# A three-helix minibinder on the loop face of a Collimonas deaminase: swaps and their predicted effects

## The surface and the starting design

The surface covered by the binder is built mostly from loops, with one stretch of helix at its edge. It belongs to 2-iminobutanoate/2-iminopropanoate deaminase from Collimonas sp. OK242, an enzyme family that clears reactive enamine and imine intermediates. All structures and all outcomes below were computed; none was confirmed by experiment.

Target sequence: MRAGPHLSPVAKSQNLLFISGQLARNAQGQIAGDIEQQTQQVMSNLENILKSNGLKLEHVIKTTVWLRRATDFDLFNQTYAQILNHVRPARSTLVSELLFPEALIEVEAIAACP

Starting binder sequence: GYPYGADGVFKTYEEAAEFAVKYIRELMEEYGEERFSDKLIADYIWYIFAYNGVEITDEQIDELVEEVR

Structure prediction before any mutation:
């Protein structure tokens, strides 16, 4: 019997919440749209996981971002900054192949519980 | 990560399966069939069902992989 991927959506240690990398899956499970739309969807997915754990975007202290294309960086960064507003987690941003061909972005996050 | 039992759009096996097969076939046409191993197709199916909160067995996933082909 095939289980889902060998991972947990979240893992908690002490006051840190480790959130598995998110792709821009919508309610249908589909990944669609350009880099701006996928960035918005990824950040919404992260926010939903945070809310389920009693946290908000302001609790995020680290992100790792994988972009499929370097040419998407400026629009990604603008969209990301608009969503996070004053919240400025430590960040790594890389260009990499992603497992799902239509995916333009993946974001992993670590949050700190107050 | 993956879904926290979001409301999902599809509520039945038939609805989720119909969408999954169509979506994956469209991707294969756009990006090339050679990019889609059986494992990748199975992963798409798994994520679609998980995001919609619809149960699926490994046997059913294998059947849908064959249907996509």

On the target, the covered loops included the N-terminal segment from M1 to P9, the stretch from R25 to I31, and the segment from E97 to E102. The helix contributed N45, N48, I49 and S52. Much of this surface was nonpolar (P5, P9, I49, L99, F100, P101), with charges at R2, R25, R68, E97 and E102.

The 69-residue binder met it with an N-terminal loop and three helices. Y2, Y4, V9 and F10 lay in the loop, F19, Y23, L27 and Y31 on helix 1, and L40, D43, Y44, W46, Y47, Y51 and N52 on helix 2. R35 and F36 sat in the loop between those helices, and D58 and D62 on helix 3. In each trial, swaps were made in the best design so far, called the parent.

## Trial 1: F10L and Y51Q

Trial 1 combined F10L in the N-terminal loop with Y51Q on helix 2. The pair came out far behind the parent in the prediction, so the parent stayed as it was. Before the swaps, the binder's F10 packed against target Q28, and Y51 against R25 and G29. The variant's placement was too uncertain for its new contacts to be read. Losing two aromatic rings at once may have weakened the packing, but the trial could not divide the effect between them.

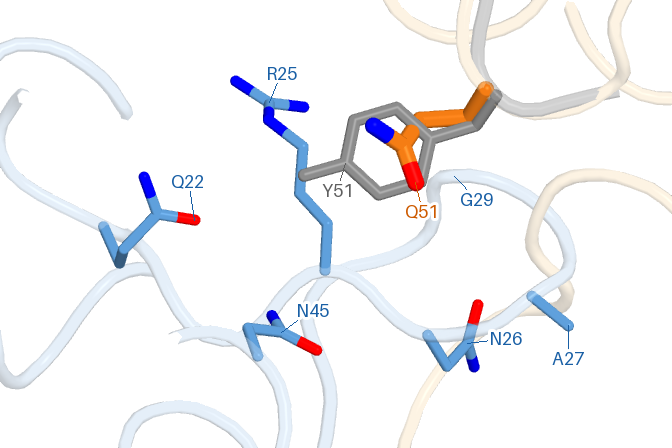
Close-up of Y51Q laid onto the earlier design's pose, with the old side chain in gray, the new one in orange and target residues Q22, R25, N26, A27, G29 and N45 in blue. In every panel, a dashed line is a polar contact in that particular model; the description keeps to bonds found in a majority of the models.

## Trial 2: Y2H

Trial 2 made a single swap, Y2H, near the start of the binder's N-terminal loop. It came out level with the parent in silico and was not carried forward. Y2 had rested against target P9, while H2 held no steady contact. The salt bridge between the binder's D62 and target R2 also disappeared. Since the prediction hardly moved, neither contact seemed to contribute much.

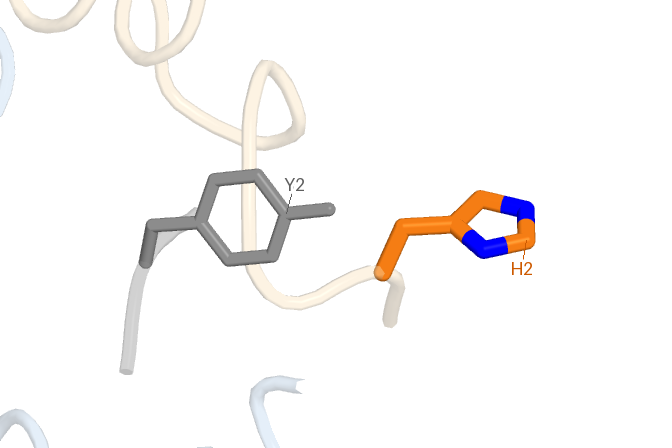
Close-up of Y2H, with the old binder laid onto the new pose and no target residue near enough to be drawn.

## Trial 3: F36Y and D62E

Trial 3 joined F36Y, in the loop after helix 1, to D62E on helix 3. The calculation disfavored the pair, and the parent was kept. Y36 still packed against target P101, as F36 had. E62 kept the negative charge but lost the salt bridge with R2, and the binder's N52 no longer packed on Q28. The lost contacts may have contributed, though the two swaps were not separated.

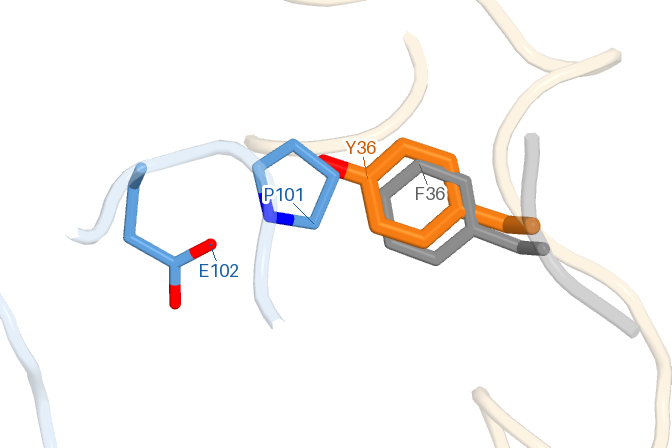
Close-up of F36Y with target residues P101 and E102.

## Trial 4: K39T

Trial 4 made one swap, K39T, at the start of helix 2. It outperformed the parent in silico and became the new parent. Neither K39 nor T39 held a steady contact with the target. Next door, L40 gained packing on target L99, while D43 lost its packing on F100. The extra nonpolar contact at L40 may have helped, but these small shifts explained the gain only in part.

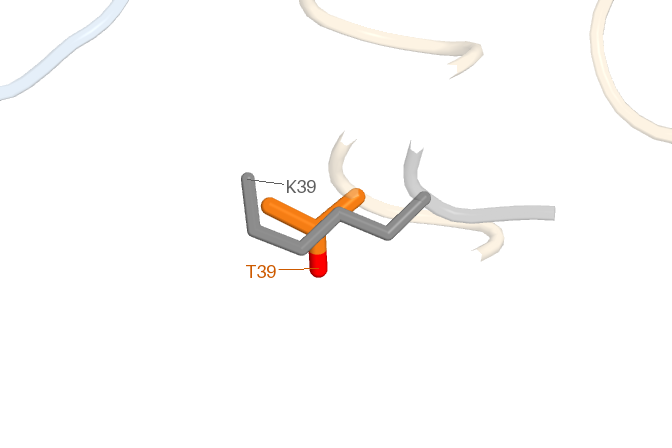
Close-up of K39T, with no target residue near enough to be drawn.

## Trial 5: Y47E

Trial 5 placed a glutamate on helix 2 through the single swap Y47E. It was expected to reduce affinity, and the parent was unchanged. Y47 had packed against target P5, R25 and F100. E47 stayed against R25 and formed a salt bridge with it, but gave up P5 and F100. The likely reading is that one new charge pair did not repay the loss of an aromatic ring from a nonpolar patch.

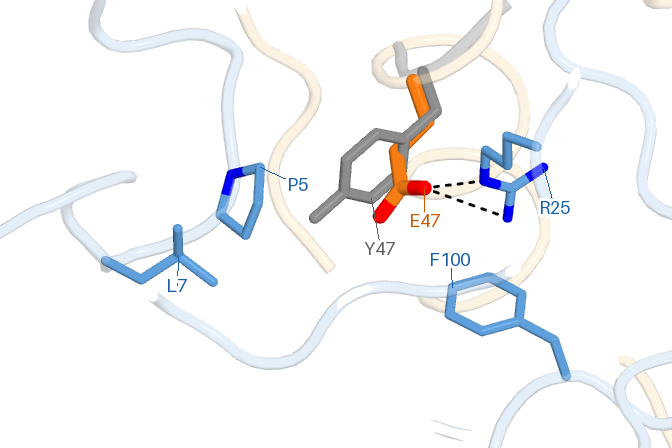
Close-up of Y47E with target residues P5, L7, R25 and F100.

## Trial 6: F19W and R35G

Trial 6 paired F19W on helix 1 with R35G in the loop that follows it. Together they underperformed the parent by a wide margin in silico, and neither was kept. W19 packed on target Q28 and Q30 just as F19 had. R35 had formed a salt bridge with E97, hydrogen-bonded to the backbone of L98 and L99, and packed on P101, despite lying close to the like-charged R68. G35, with no side chain, kept none of this. The contacts therefore pointed toward R35G, although it was not tested alone.

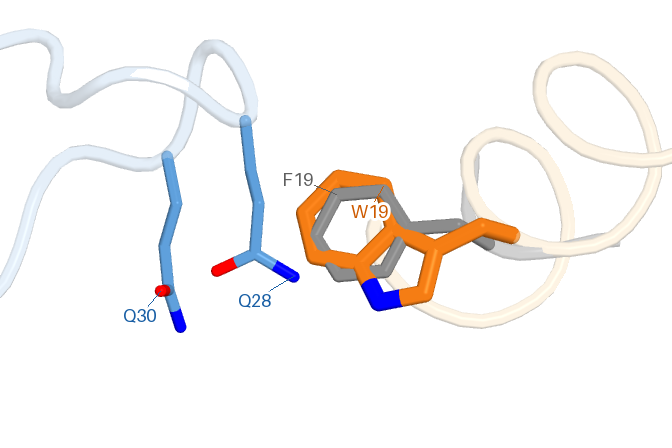
Close-up of F19W with target residues Q28 and Q30.

## Trial 7: Y23R and Y44M

Trial 7 changed two tyrosines, with Y23R on helix 1 and Y44M on helix 2. The pair came out behind in the prediction, leaving the parent in place. R23 kept its packing on target Q30 and its hydrogen bond to the backbone of I31, and added a hydrogen bond to Q30. It lost the bond to E102. M44 still packed on F100 but lost both its packing on E102 and its hydrogen bond to it. Elsewhere, D58 gained a salt bridge with R2, and N52 lost its packing on Q28. Losing both tyrosine links to E102 was a plausible cause.

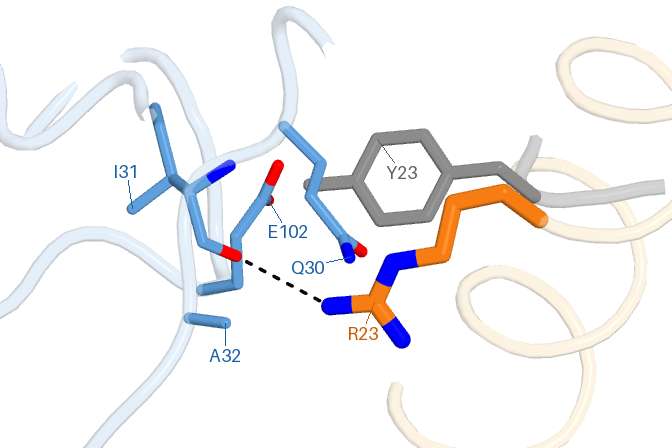
Close-up of Y23R with target residues Q30, I31, A32 and E102.

## Trial 8: D43Y and V68I

Trial 8 combined D43Y on helix 2 with V68I near the end of helix 3. The calculation favored the pair, and both swaps passed into the new parent. D43 had only grazed target P5 and F100, whereas Y43 packed against both. Position 68 had no steady contact before or after, and the binder's Y4 gained packing on N48. An aromatic ring probably suited the nonpolar P5 and F100 better than a charged aspartate did, though V68I was not tested separately.

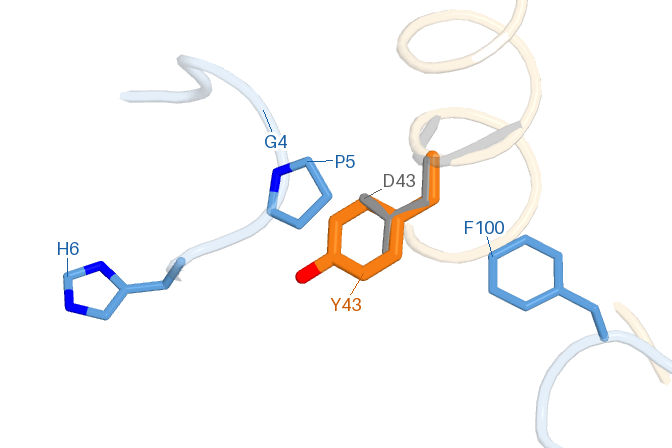
Close-up of D43Y with target residues G4, P5, H6 and F100.

## Trial 9: F10G

Trial 9 returned to the N-terminal loop with the single swap F10G. It was expected to reduce affinity greatly, and the parent stood. F10's packing on target Q28 vanished. So did P3's contacts with P9 and I49, and V9's with A27. Glycine offers no side chain to pack, and the loss of neighboring contacts suggested that F10 helped to hold the whole loop in place.

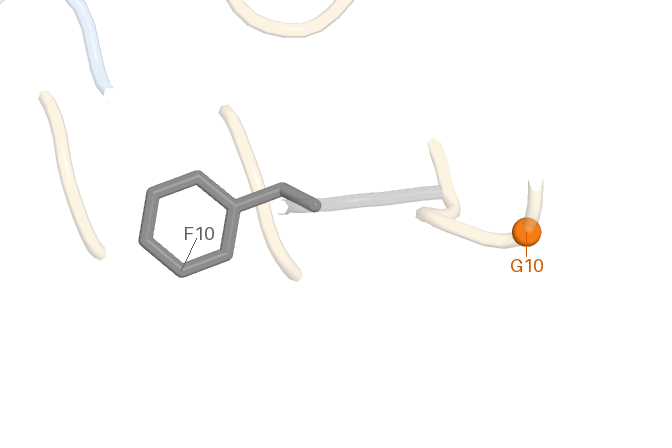
Close-up of F10G, with the old binder laid onto the new pose and no target residue near enough to be drawn.

## Trial 10: W46T

Trial 10 made the single swap W46T on helix 2. It fell far behind the parent in the prediction and was dropped. W46 had packed on target A3, G4 and P5, while T46 made only slight contact with R2. P3 lost P9 and I49, and Y4 exchanged N48 for P9 and S52. A backbone-to-backbone hydrogen bond between the binder's G1 and target G21 appeared. These gains evidently did not offset the loss, probably because threonine is too small to replace the broad indole.

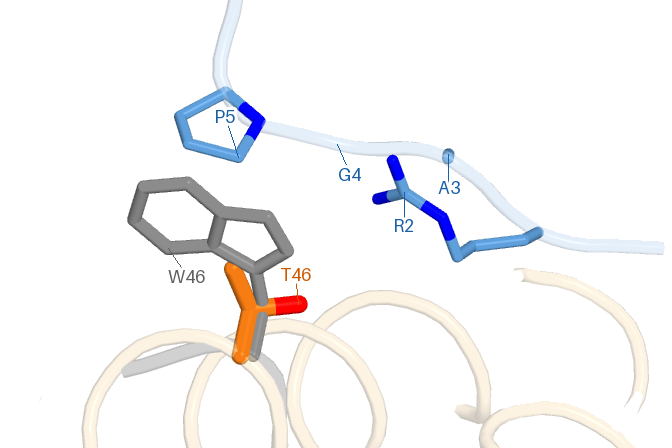
Close-up of W46T with target residues R2, A3, G4 and P5.

## Trial 11: Y4L and W46Y

Trial 11 paired Y4L in the N-terminal loop with W46Y on helix 2. The calculation disfavored the combination, so the parent remained. Y4 had hydrogen-bonded to target N45 and packed on N48 and I49, but L4 made no steady contact. Y46 kept G4 and P5 and lost A3. P3 again lost P9 and I49. Leucine cannot form a side-chain hydrogen bond, which may account for part of the drop, but the shares of the two swaps were unresolved.

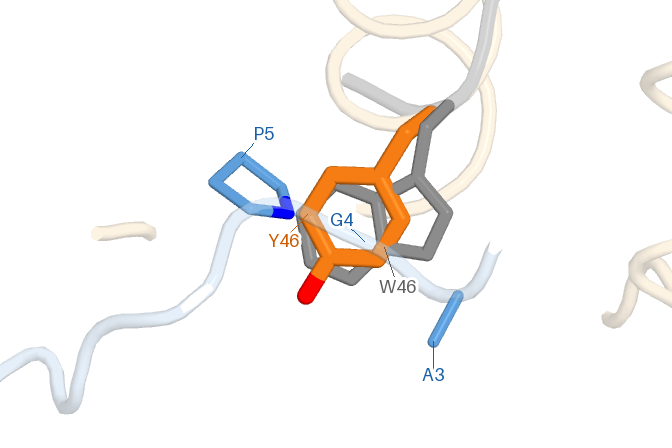
Close-up of W46Y with target residues A3, G4 and P5.

## Trial 12: L40E and Y51M

Trial 12 put L40E and Y51M together on helix 2. The pair underperformed heavily in silico and was not adopted. L40 had packed on target L99 and F100, while E40 barely reached L99. M51 kept both of Y51's partners, R25 and G29, and I48 gained G29. Further away, P3 lost I49, Y4 lost N48, and R35 lost its salt bridge with E97. A charged side chain facing nonpolar residues was the likeliest problem, though Y51M could not be cleared.

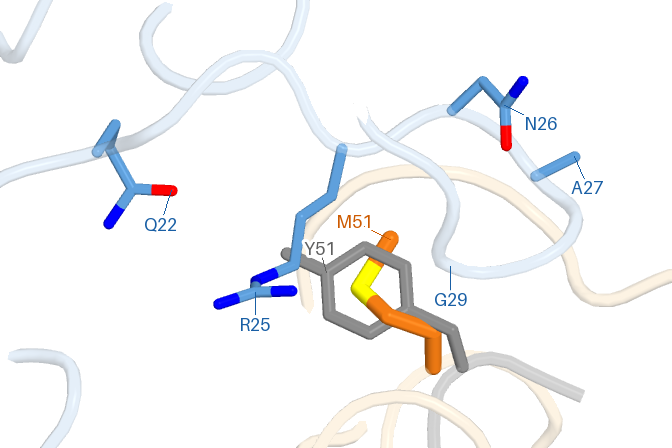
Close-up of Y51M with target residues Q22, R25, N26, A27 and G29.

## Trial 13: F10W and Y43F

Trial 13 exchanged one aromatic for another at two sites, F10W in the loop and Y43F on helix 2. The pair came out behind the parent, which was retained. W10 still packed on target Q28, and F43 on P5 and F100. The only listed loss was Y4's packing on N48. The contacts did not explain the result well or show which swap mattered more.

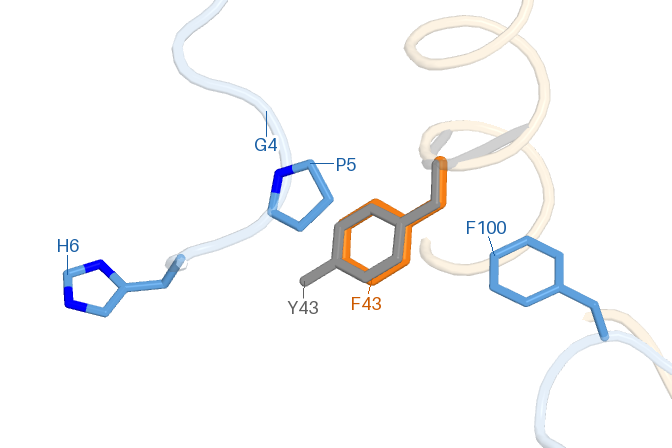
Close-up of Y43F with target residues G4, P5, H6 and F100.

## Trial 14: Y23M and Y44W

Trial 14 tested Y23M on helix 1 with Y44W on helix 2. Their combination was expected to reduce affinity greatly, and the parent did not change. Both tyrosines had hydrogen-bonded to target E102; Y23 also bonded to the backbone of I31 and packed on Q30, and Y44 packed on F100 and E102. The new complex was not placed reliably enough to read its contacts. Methionine's inability to replace Y23's hydrogen bonds was one possible factor.

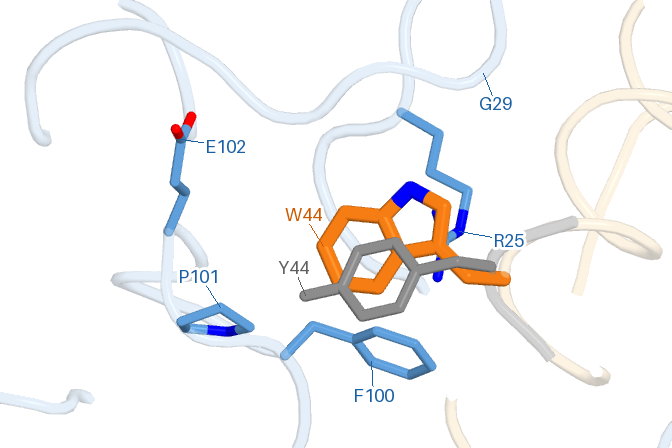
Close-up of Y44W with target residues R25, G29, F100, P101 and E102.

## Trial 15: Y23H and Y44A

Trial 15 changed the same two positions, this time to Y23H and Y44A. The calculation disfavored the pair, and the parent was kept. H23 retained only the packing on target Q30, and A44 scarcely met F100. Both hydrogen bonds to E102 were gone, as was Y23's bond to the backbone of I31. Y43 also lost F100, and Y4 exchanged N48 for S52. The smaller side chains probably left too little contact, with the two effects still entangled.

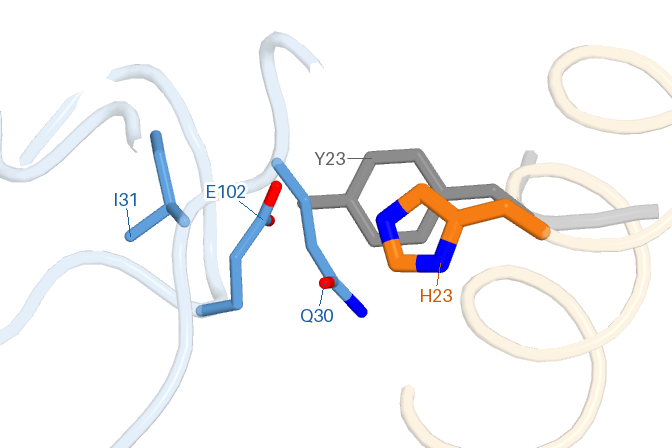
Close-up of Y23H with target residues Q30, I31 and E102.

## Trial 16: G5N and Y44H

Trial 16 joined G5N in the N-terminal loop to Y44H on helix 2. It came out far behind in the prediction, and neither swap was accepted. N5 gained a hydrogen bond to target S52. H44 kept its packing on F100 and its hydrogen bond to E102, but no longer packed on E102. Y4 exchanged N48 for P9, and I48 gained G29. So large a drop was not explained by these contacts.

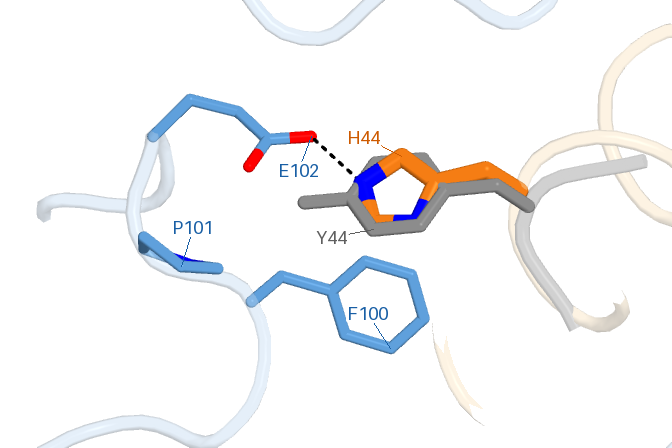
Close-up of Y44H with target residues F100, P101 and E102.

## The final design

The best design overall carried K39T, D43Y and V68I, and was predicted to be far better than the starting one.

Final binder sequence: GYPYGADGVFKTYEEAAEFAVKYIRELMEEYGEERFSDTLIAYYIWYIFAYNGVEITDEQIDELVEEIR

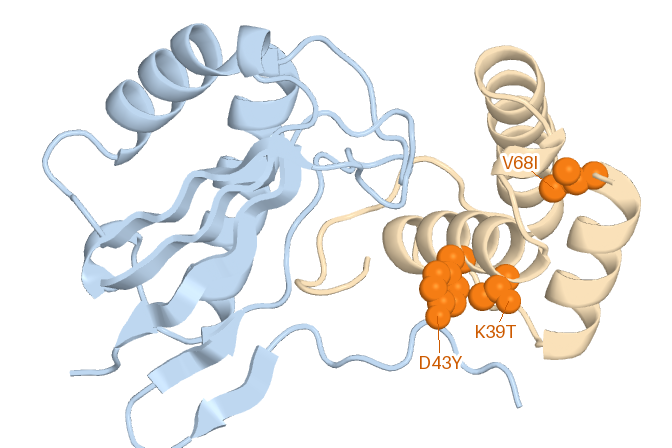
The whole final complex, with the target in pale blue, the binder in pale orange and the side chains that differ from the start as orange spheres.

## What this target wanted from a binder

The predictions favored broad, mostly aromatic packing against the target's nonpolar loops. The clearest evidence came from single swaps: F10 needed its ring beside Q28, W46 its bulk over A3, G4 and P5, and Y47 its aromatic contact with P5 and F100, which a salt bridge to R25 did not replace. At position 43, tyrosine was favored over aspartate, although V68I came with it.

Other lessons were less certain because swaps were paired. L40 appeared to need a nonpolar side chain against L99 and F100. Tyrosine was the safest choice at 23 and 44, where every replacement tried came out behind, and at 4, where it reached N45. R35 was worth keeping for E97 and the nearby backbone.

Not every contact counted equally. Y2 could become histidine with little predicted change, even as the D62 salt bridge with R2 was lost. K39T showed that a position without direct contact could still matter. The predictions advised against placing acidic side chains over P5, L99 and F100, or trimming the large side chains at 10 and 46.